Our target is an RNHCP domain-containing protein from unclassified Chloroflexota, possibly just one domain of it.

Here is its sequence: MSACKAIMQPIGLTMKRRKNKYGAWSFGELMLIHCCNDCGKISINRIAADDLVEKLMELFSESLSLSVNTRKLLERIGIDILQEEHAKLVVCQLQGVCQH

And here is the starting nanobody, numbered straight along the chain: QVQLQESGGGLVQPGGSLRLSCAASGSTSSIQWMGWYRQVPGKERELVATILKSGTTYFADSARGRFTISRGNAKNTVYLQMNNLKPEDTAVYYCWSFSLGGRPRDTWGQGTQVTVSS

Computed backbone of the complex, before any changes:
């Protein structure tokens, strides 16, 4: 079985959780979910400093059309893809407009 | 565009076996994942099994150990071998695929009925 060959396509966003100073889980770093065009493997990658916010927002919006069943498969492999209820969090992380 | 066609459903006694087939056509080179979900009327569709383009497989807990999933030689056909069937396996089984061509999206077949009954 050959190793996965480099072309990776973004399919959505996820959040790498972190603990706050009280030990409770809170929101964390926004991350990209990629799928390899060669083998179908899923990987999680950091957002690069030069990624355009508008393109990341478009990706998030497009990823909301993934079926609930696709999202359940991602969850089974350990990936919590962000959904419509996380839209304010995504805007906060990408645009710096955080609601109190 | 991908089209999926299931076959192999039917009536079987408890303890019996069935093999479902799903043939993909159209833009099949863009398919990254194929698999099976099932649905009992009034309930959500639930994962049964998935196979990645790489051959890696995933199973729901209810299917693990009883079902196997495989691809045919041309990689455009997926098979679900279901053994030791139980009445609770009665459902419509849907073939499902996830594709990357253009924007990421999934596609569903029309479904095939599996009935496990004495």
């Amino acid at each position: 079985m050959s190793a996965c060959k480099a072309i990776m396509q973004p399919i959505g966003l996820t959040m790498k959780r972190r603990k706050n100073k009280y030990g409770a889980w809170s929101f964390g770093e926004l991350m990209l979910i990629h799928c390899c065009n060669d083998c179908g493997k899923i990987s999680i990658n950091r957002i690069a400093a030069d990624d355009l916010v508008e393109k990341l927002m478009e990706l998030f919006s497009e990823s909301l059309s993934l079926s609930v069943n696709t999202r359940k498969l991602l969850e089974r492999i350990g990936i919590d893809i962000l959904q419509e209820e996380h839209a304010k969090l995504v805007v906060c992380q990408l645009q710096g407009v955080c609601q109190h | 565009q991908v089209q999926l066609q299931e076959s192999g459903g039917g009536l079987v006694q408890p303890g019996g076996s069935l093999r479902l087939s799903c043939a993909a056509s159209g833009s099949t080179s863009s398919i990254q994942w194929m698999g099976w979900y099932r649905q009992v009327p009034g309930k959500e569709r639930e994962l049964v099994a998935t196979i990645l383009k790489s051959g890696t497989t995933y199973f729901a807990d209810s299917a693990r150990g009883r079902f196997t999933i495989s691809r045919g030689n041309a990689k455009n056909t997926v098979y679900l071998q279901m053994n030791n069937l139980k009445p609770e396996d009665t459902a419509v089984y849907y073939c499902w695929s996830f594709s990357l061509g253009g924007r990421p999206r999934d596609t569903w077949g029309q479904g095939t009925q599996v009935t496990v009954s004495s």

Every structure and outcome you will see is a computed prediction, untested by experiment.

We begin with W96P/G102R, both in the nanobody's CDR3. W96 rests against the target's T70 and L73, and the G102 backbone hydrogen-bonds to target Q9. The prediction classes this design as strongly affinity-reducing. No reliable binding pose emerges. Proline removes a large ring and may distort the backbone, though we cannot separate its effect from arginine's.

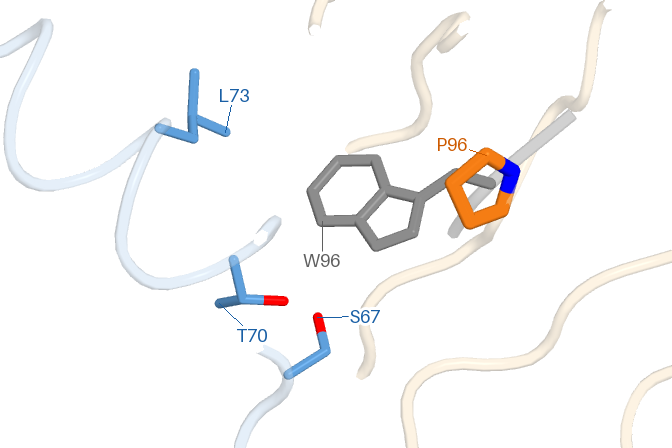
W96P on the earlier pose, with the old side chain gray, the new one orange, and target S67, T70 and L73 blue. Each close-up shows one of several predicted models, with close polar atoms joined by dashes; the text follows the consensus of the predictions, so the two can differ.

Now take Q32A, in CDR1. The glutamine lies against target C35, N37 and G40, hydrogen-bonding to the backbones of the latter two. When we examine binding, the predicted result is a gain, and this becomes the parent sequence. Alanine only grazes target C35, C36 and G40, so its contacts don't explain the improvement. Perhaps glutamine is too long to sit comfortably here.

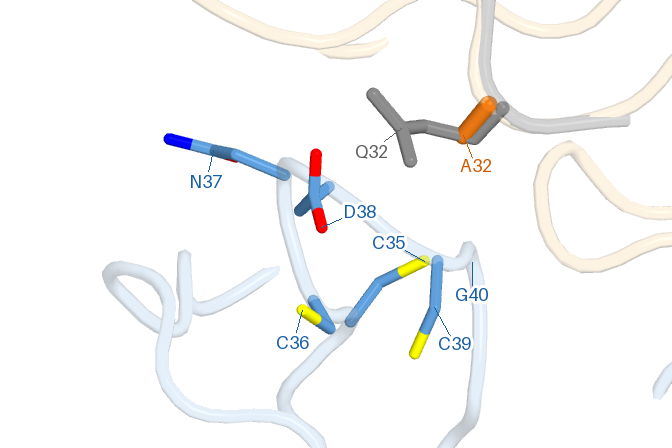
Q32A beside target C35 through G40.

In L100E/G102A, we change a CDR3 leucine lying against target Q9, C35 and N37, along with the glycine bonded to Q9. The modelled interaction loses much of its strength. There is no dependable pose to inspect. Burying a charge where leucine sat could be costly, although alanine may contribute.

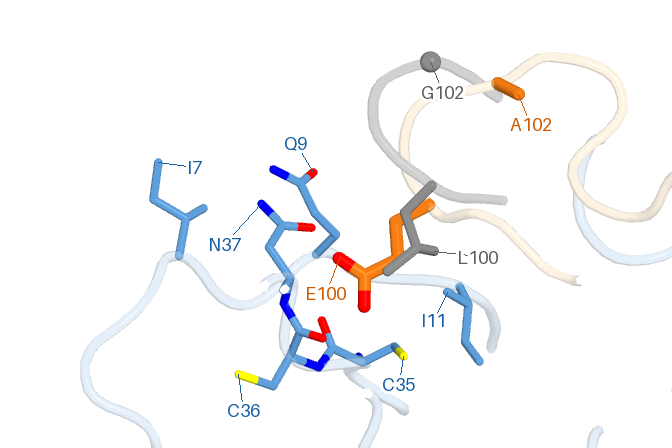
L100E/G102A near target Q9, I11, C35 and N37.

G102Y/P104I replaces that same glycine and a CDR3 proline touching target I11. The design is predicted to be affinity-neutral, so the parent sequence stays. Isoleucine reaches target Q9 as well as I11, while tyrosine finds no lasting partner. The added packing may offset the lost hydrogen bond.

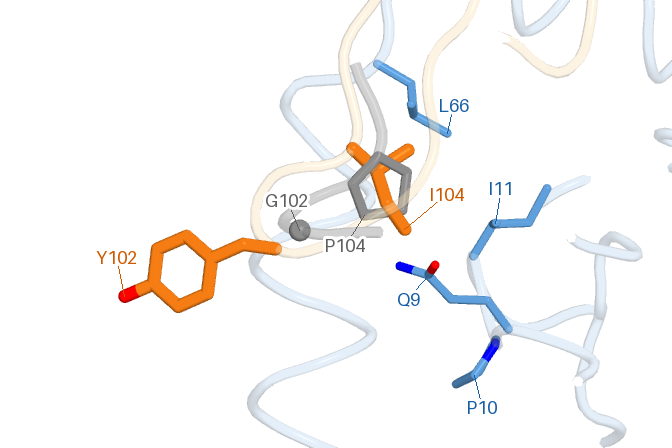
G102Y/P104I near target Q9, P10, I11 and L66.

A32L/G102Y enlarges the alanine grazing target C35, C36 and G40, and again replaces the glycine bonded to Q9. For binding, the computed result is a loss relative to the parent sequence. Leucine lies against target N37, D38 and G40, tyrosine only brushes Q9, and the nanobody's F98 loses target I11 and L66. Leucine may be nudging the binder out of place.

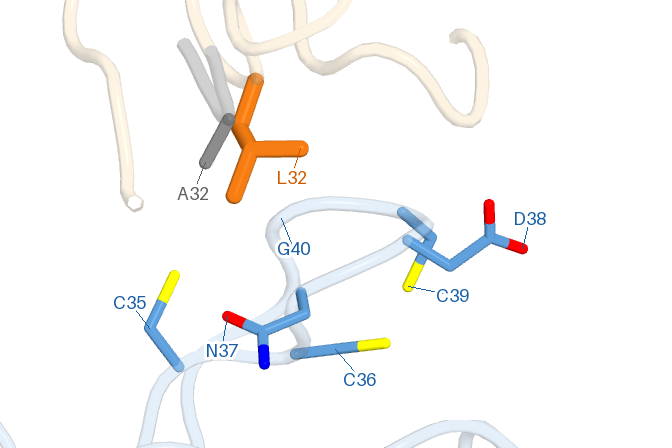
A32L beside target C35 through G40.

Consider W33M/Y58H. In CDR1, W33 spans target C35, G40, I42 and L73 and hydrogen-bonds to the G40 backbone, while Y58 in CDR2 touches target I77. The predicted interaction weakens sharply. The binder has no convincing placement. Methionine probably cannot replace a broad ring bridging the target's strands and helix, but histidine remains a suspect too.

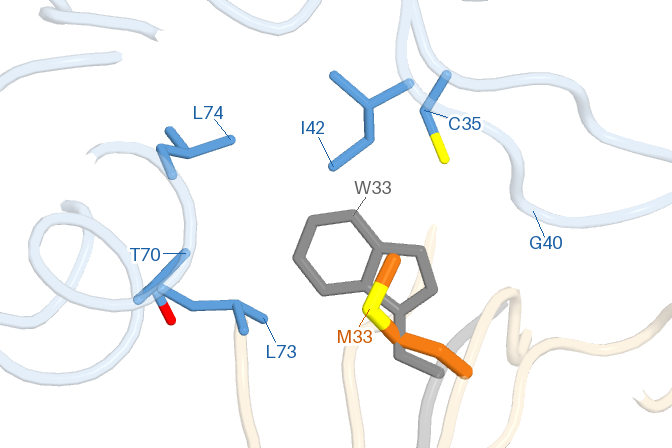
W33M among target C35, G40, I42, T70, L73 and L74.

Next comes L52F/D106Y. L52, in CDR2, sits on target G40 and K41, and D106, in CDR3, hydrogen-bonds to target S67 and T70. This pair is computed to be strongly affinity-reducing. The pose is too uncertain to read. Either ring might crowd the interface, and tyrosine is unlikely to reproduce aspartate's short polar links.

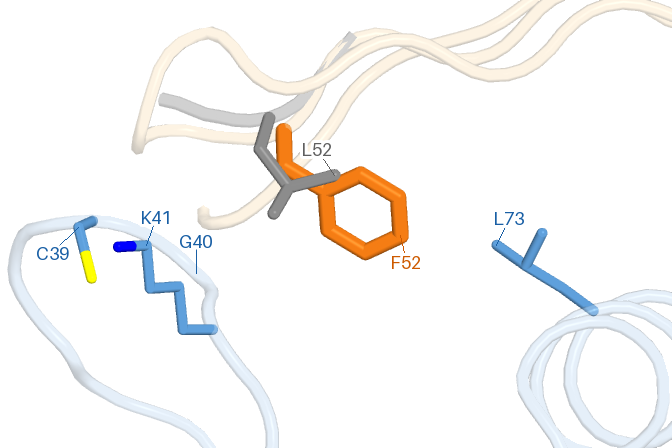
L52F on the earlier pose, near target C39, G40, K41 and L73.

With T50Y/F98Y, we alter a CDR2 threonine that just reaches target L73 and a CDR3 ring against target I11, L66 and T70. Predicted binding is on a par with the parent sequence, which we keep. Y50 packs against L73 and Y98 retains the old ring's partners, but the nanobody's Y58 loses target I77. Those changes may cancel.

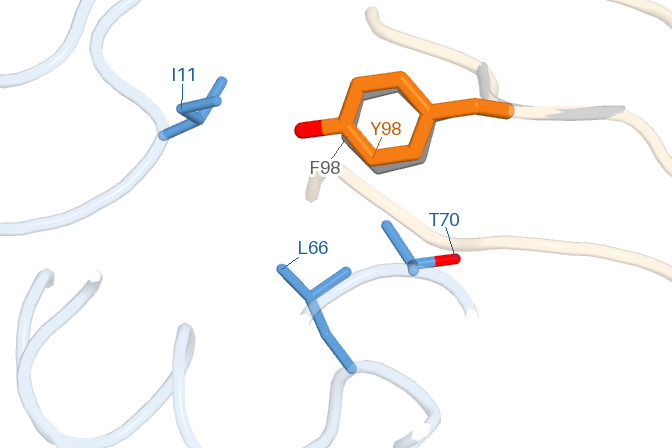
F98Y with target I11, L66 and T70.

L100M/D106Y replaces the leucine on target Q9, C35 and N37 and the aspartate bonded to target S67 and T70. The interaction is expected to lose considerable strength. No trustworthy pose appears. Both designs containing D106Y behave this way, which suggests the aspartate matters, though neither tests it alone.

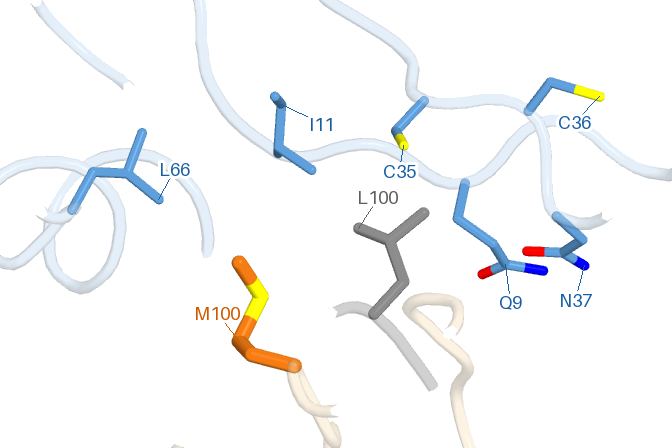
L100M near target Q9, I11, C35, N37 and L66.

T50I/P104H revisits the threonine skimming target L73 and the proline on target I11. The prediction is affinity-enhancing, and we carry both mutations forward. Isoleucine settles against L73, while histidine makes no persistent contact. The nanobody's framework Y37 hydrogen-bonds to the side chain of target N69 in place of its backbone. Compact hydrophobic packing on L73 is a plausible reason, but the mutations arrive together.

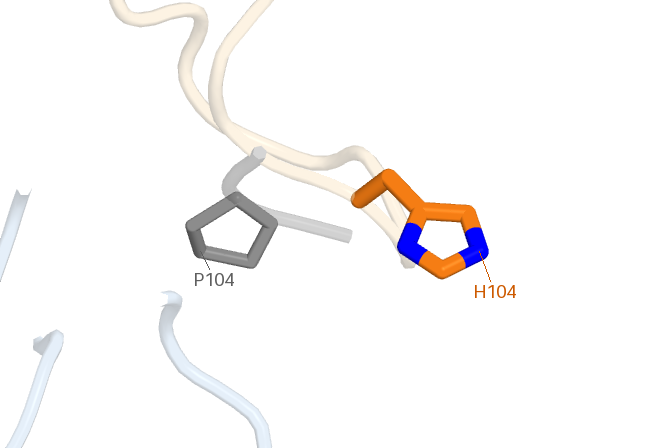
P104H, with the old binder laid onto the new pose and no target residue close enough to draw.

On this new parent sequence, we try A32L/G102Y again. A32 skims target C35 and G40, and G102 now has no steady partner. The predicted result for binding is a large loss. Leucine meets target N37 and G40, tyrosine holds nothing, and the nanobody's Y37 loses its hydrogen bond to target N69. That distant change suggests the binder shifts.

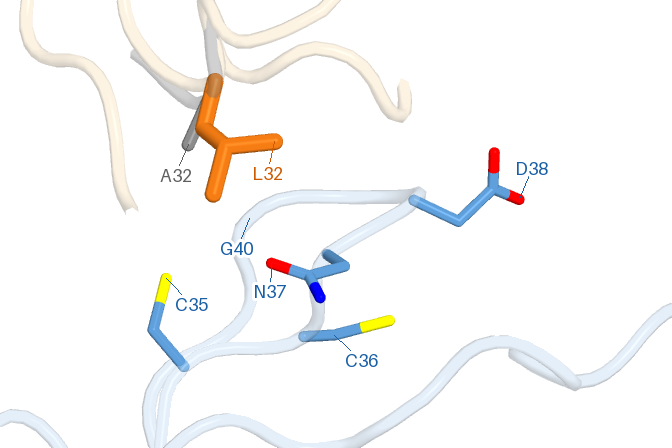
A32L near target C35, N37, D38 and G40.

What about G102Y alone, at that unengaged glycine? The modelled interaction keeps the strength of the parent sequence, and we leave the mutation behind. Tyrosine makes no lasting contact either, so it probably has room outside the interface. That points to leucine as the previous design's problem.

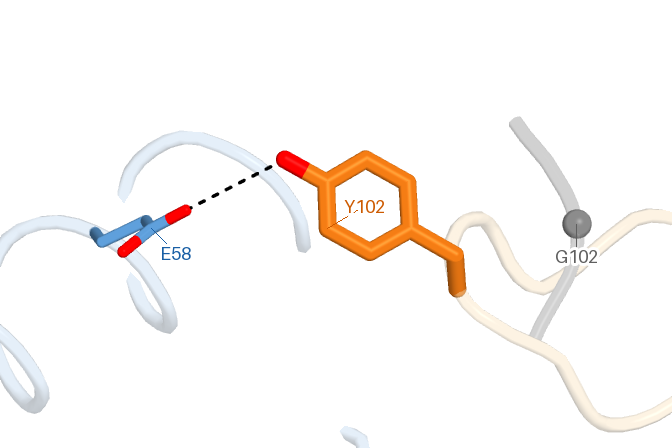
G102Y near target E58, with the old binder laid onto the new pose.

G102Y/H104I changes two CDR3 residues that lack steady contacts. It is predicted to be affinity-neutral and is not kept. Tyrosine stays free, while isoleucine packs against target Q9, I11 and L66. The nanobody's G101 backbone gains a hydrogen bond to Q9, but its F98 lets go of L66, so this looks like an exchange.

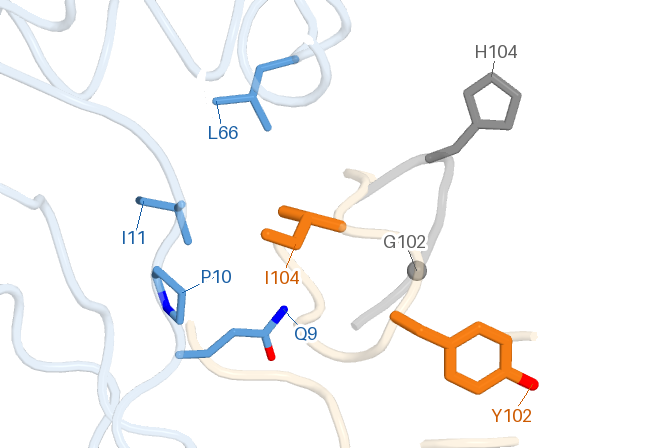
G102Y/H104I near target Q9, P10, I11 and L66, with the old binder laid onto the new pose.

Now we have H104I by itself, replacing the unattached histidine. Computed binding matches the parent sequence, which stands. We see the same contacts gained and lost as in the pair. Apparently, extra packing here need not translate into a better interface.

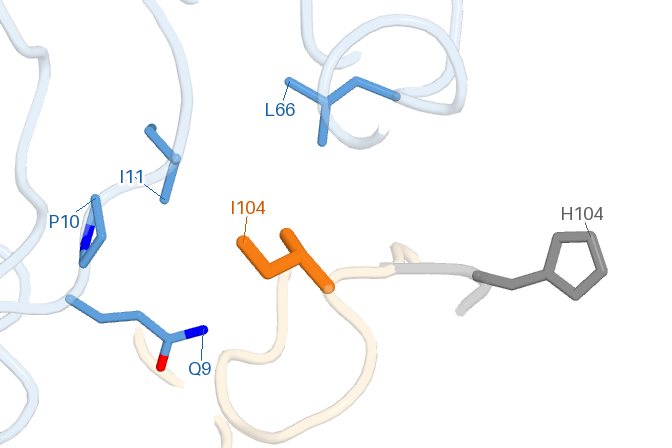
H104I near target Q9, P10, I11 and L66, with the old binder laid onto the new pose.

L100G removes the side chain lying across target Q9, C35 and N37. The predicted interaction becomes far weaker. Glycine only brushes target Q9, P10, I11 and N37, and the nanobody's W33 loses target C35. Leucine probably fills a space against these strands and helps steady its neighbors.

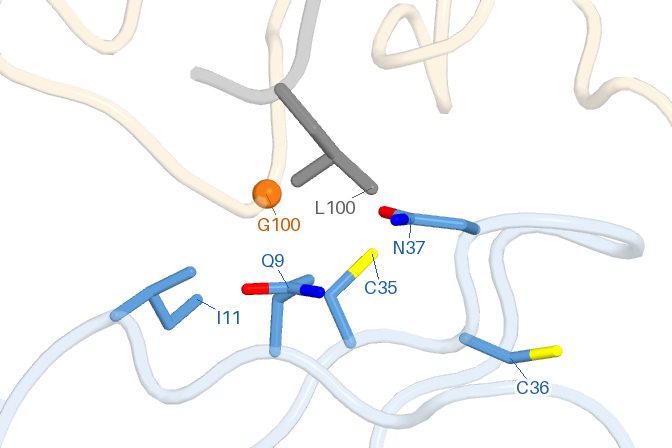
L100G near target Q9, I11, C35, C36 and N37.

Here is A32L alone, at the alanine skimming target C35 and G40. The prediction calls it strongly affinity-reducing. Leucine again meets target N37 and G40, and the hydrogen bond from nanobody Y37 to target N69 again disappears. So leucine suffices for the loss, probably because, like glutamine, it extends too far.

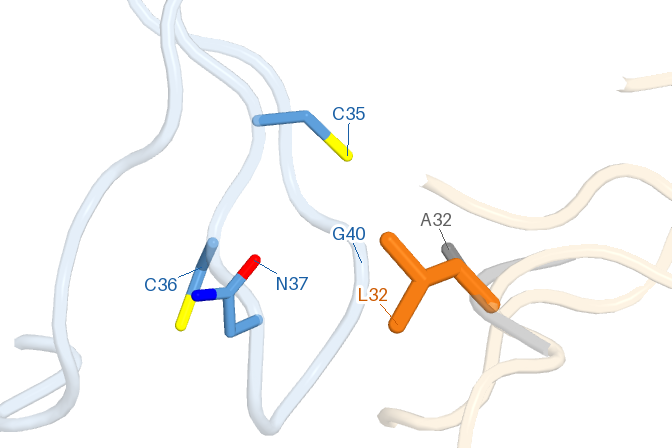
A32L beside target C35, C36, N37 and G40.

A32V/G102L changes the same alanine and the partnerless glycine. Looking at binding, we find a predicted gain, and this becomes the parent sequence. Valine nestles against target C35, N37 and G40, while leucine just grazes target E62. Valine, shorter than leucine, may fill the site without crowding it, though neither mutation is tested alone.

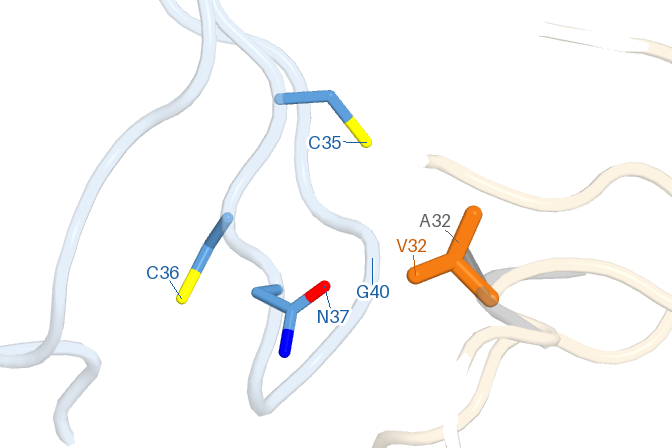
A32V beside target C35, C36, N37 and G40.

L100M on its own swaps the leucine against target Q9, C35 and N37 for another hydrophobic residue. The computed interaction loses a great deal of strength. Methionine keeps those partners and adds target I11, but the hydrogen bonds from nanobody Y37 to target N69 and from nanobody K53 to the target N37 backbone vanish. Leucine's branched shape seems to matter beyond its hydrophobicity.

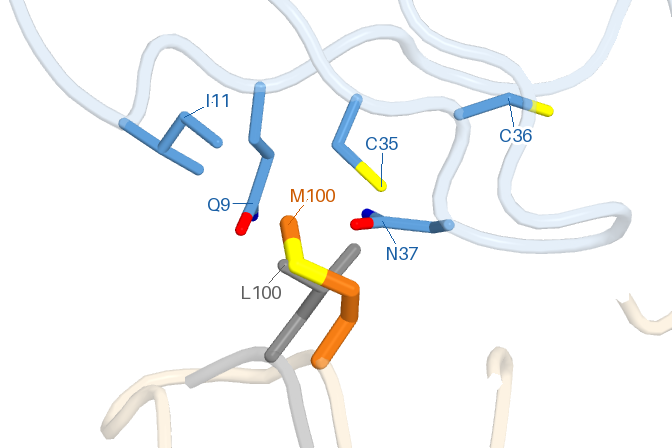
L100M near target Q9, I11, C35, C36 and N37.

Then there is K53W/F98N. K53, in CDR2, hydrogen-bonds to the backbones of target N37 and C39 and lies along D38 and C39, while F98 rests on target L66 and T70. This design is predicted to be strongly affinity-reducing. Tryptophan keeps only the C39 contacts, and asparagine trades packing for a hydrogen bond to T70. The salt bridge from nanobody E44 to target K72 also goes, as does nanobody W96's contact with target L73. Either mutation could be loosening the fit.

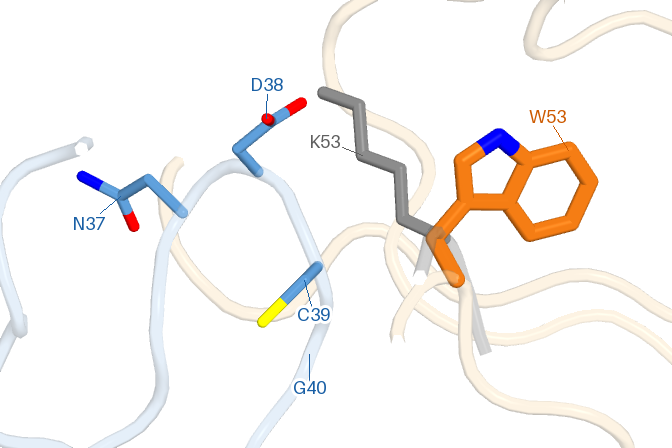
K53W beside target N37, D38, C39 and G40.

The best design overall therefore carries Q32V/T50I/G102L/P104H. It is predicted to bind far better than the starting nanobody, with moderate confidence in the interface.

Here is its sequence: QVQLQESGGGLVQPGGSLRLSCAASGSTSSIVWMGWYRQVPGKERELVAIILKSGTTYFADSARGRFTISRGNAKNTVYLQMNNLKPEDTAVYYCWSFSLGLRHRDTWGQGTQVTVSS

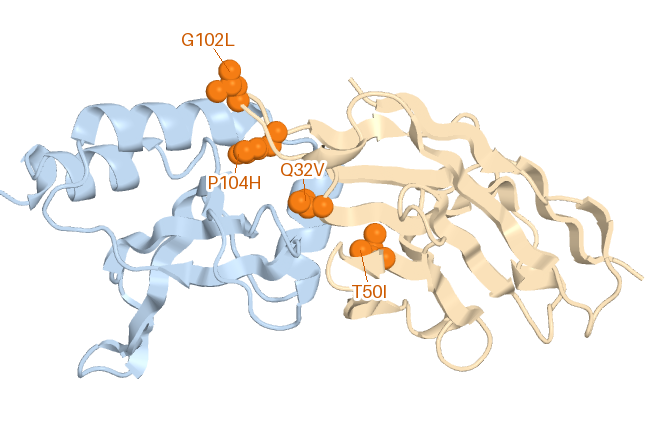
The whole final complex, with the target pale blue, the binder pale orange, and side chains that differ from the start as orange spheres.

So what does this target want? Around its C35, N37 and G40, the predictions favor a compact binder residue at 32, valine or alanine, with leucine at 100 and the broad ring of W33. The binder's L52, K53 and S54 follow the target from N37 to K41, with hydrogen bonds to its backbone.

On the target's helical side, the favored design puts hydrophobic I50 and W96 against L73, and aromatic F98 against L66 and T70. Polar links run from binder Y37, E44 and D106 to target N69, K72 and S67, respectively. Binder positions 102 and 104 look more forgiving, although H104 ends up touching target I11 and hydrogen-bonding to the P10 backbone.

The predictions argue most directly against leucine at 32 and glycine or methionine at 100. They also discourage proline at 96, glutamate at 100, tyrosine at 106, and the pairs W33M/Y58H and K53W/F98N, though that evidence comes only from combined mutations. Above all, they favor side chains that fit the available space, even when a longer one would touch more of the target.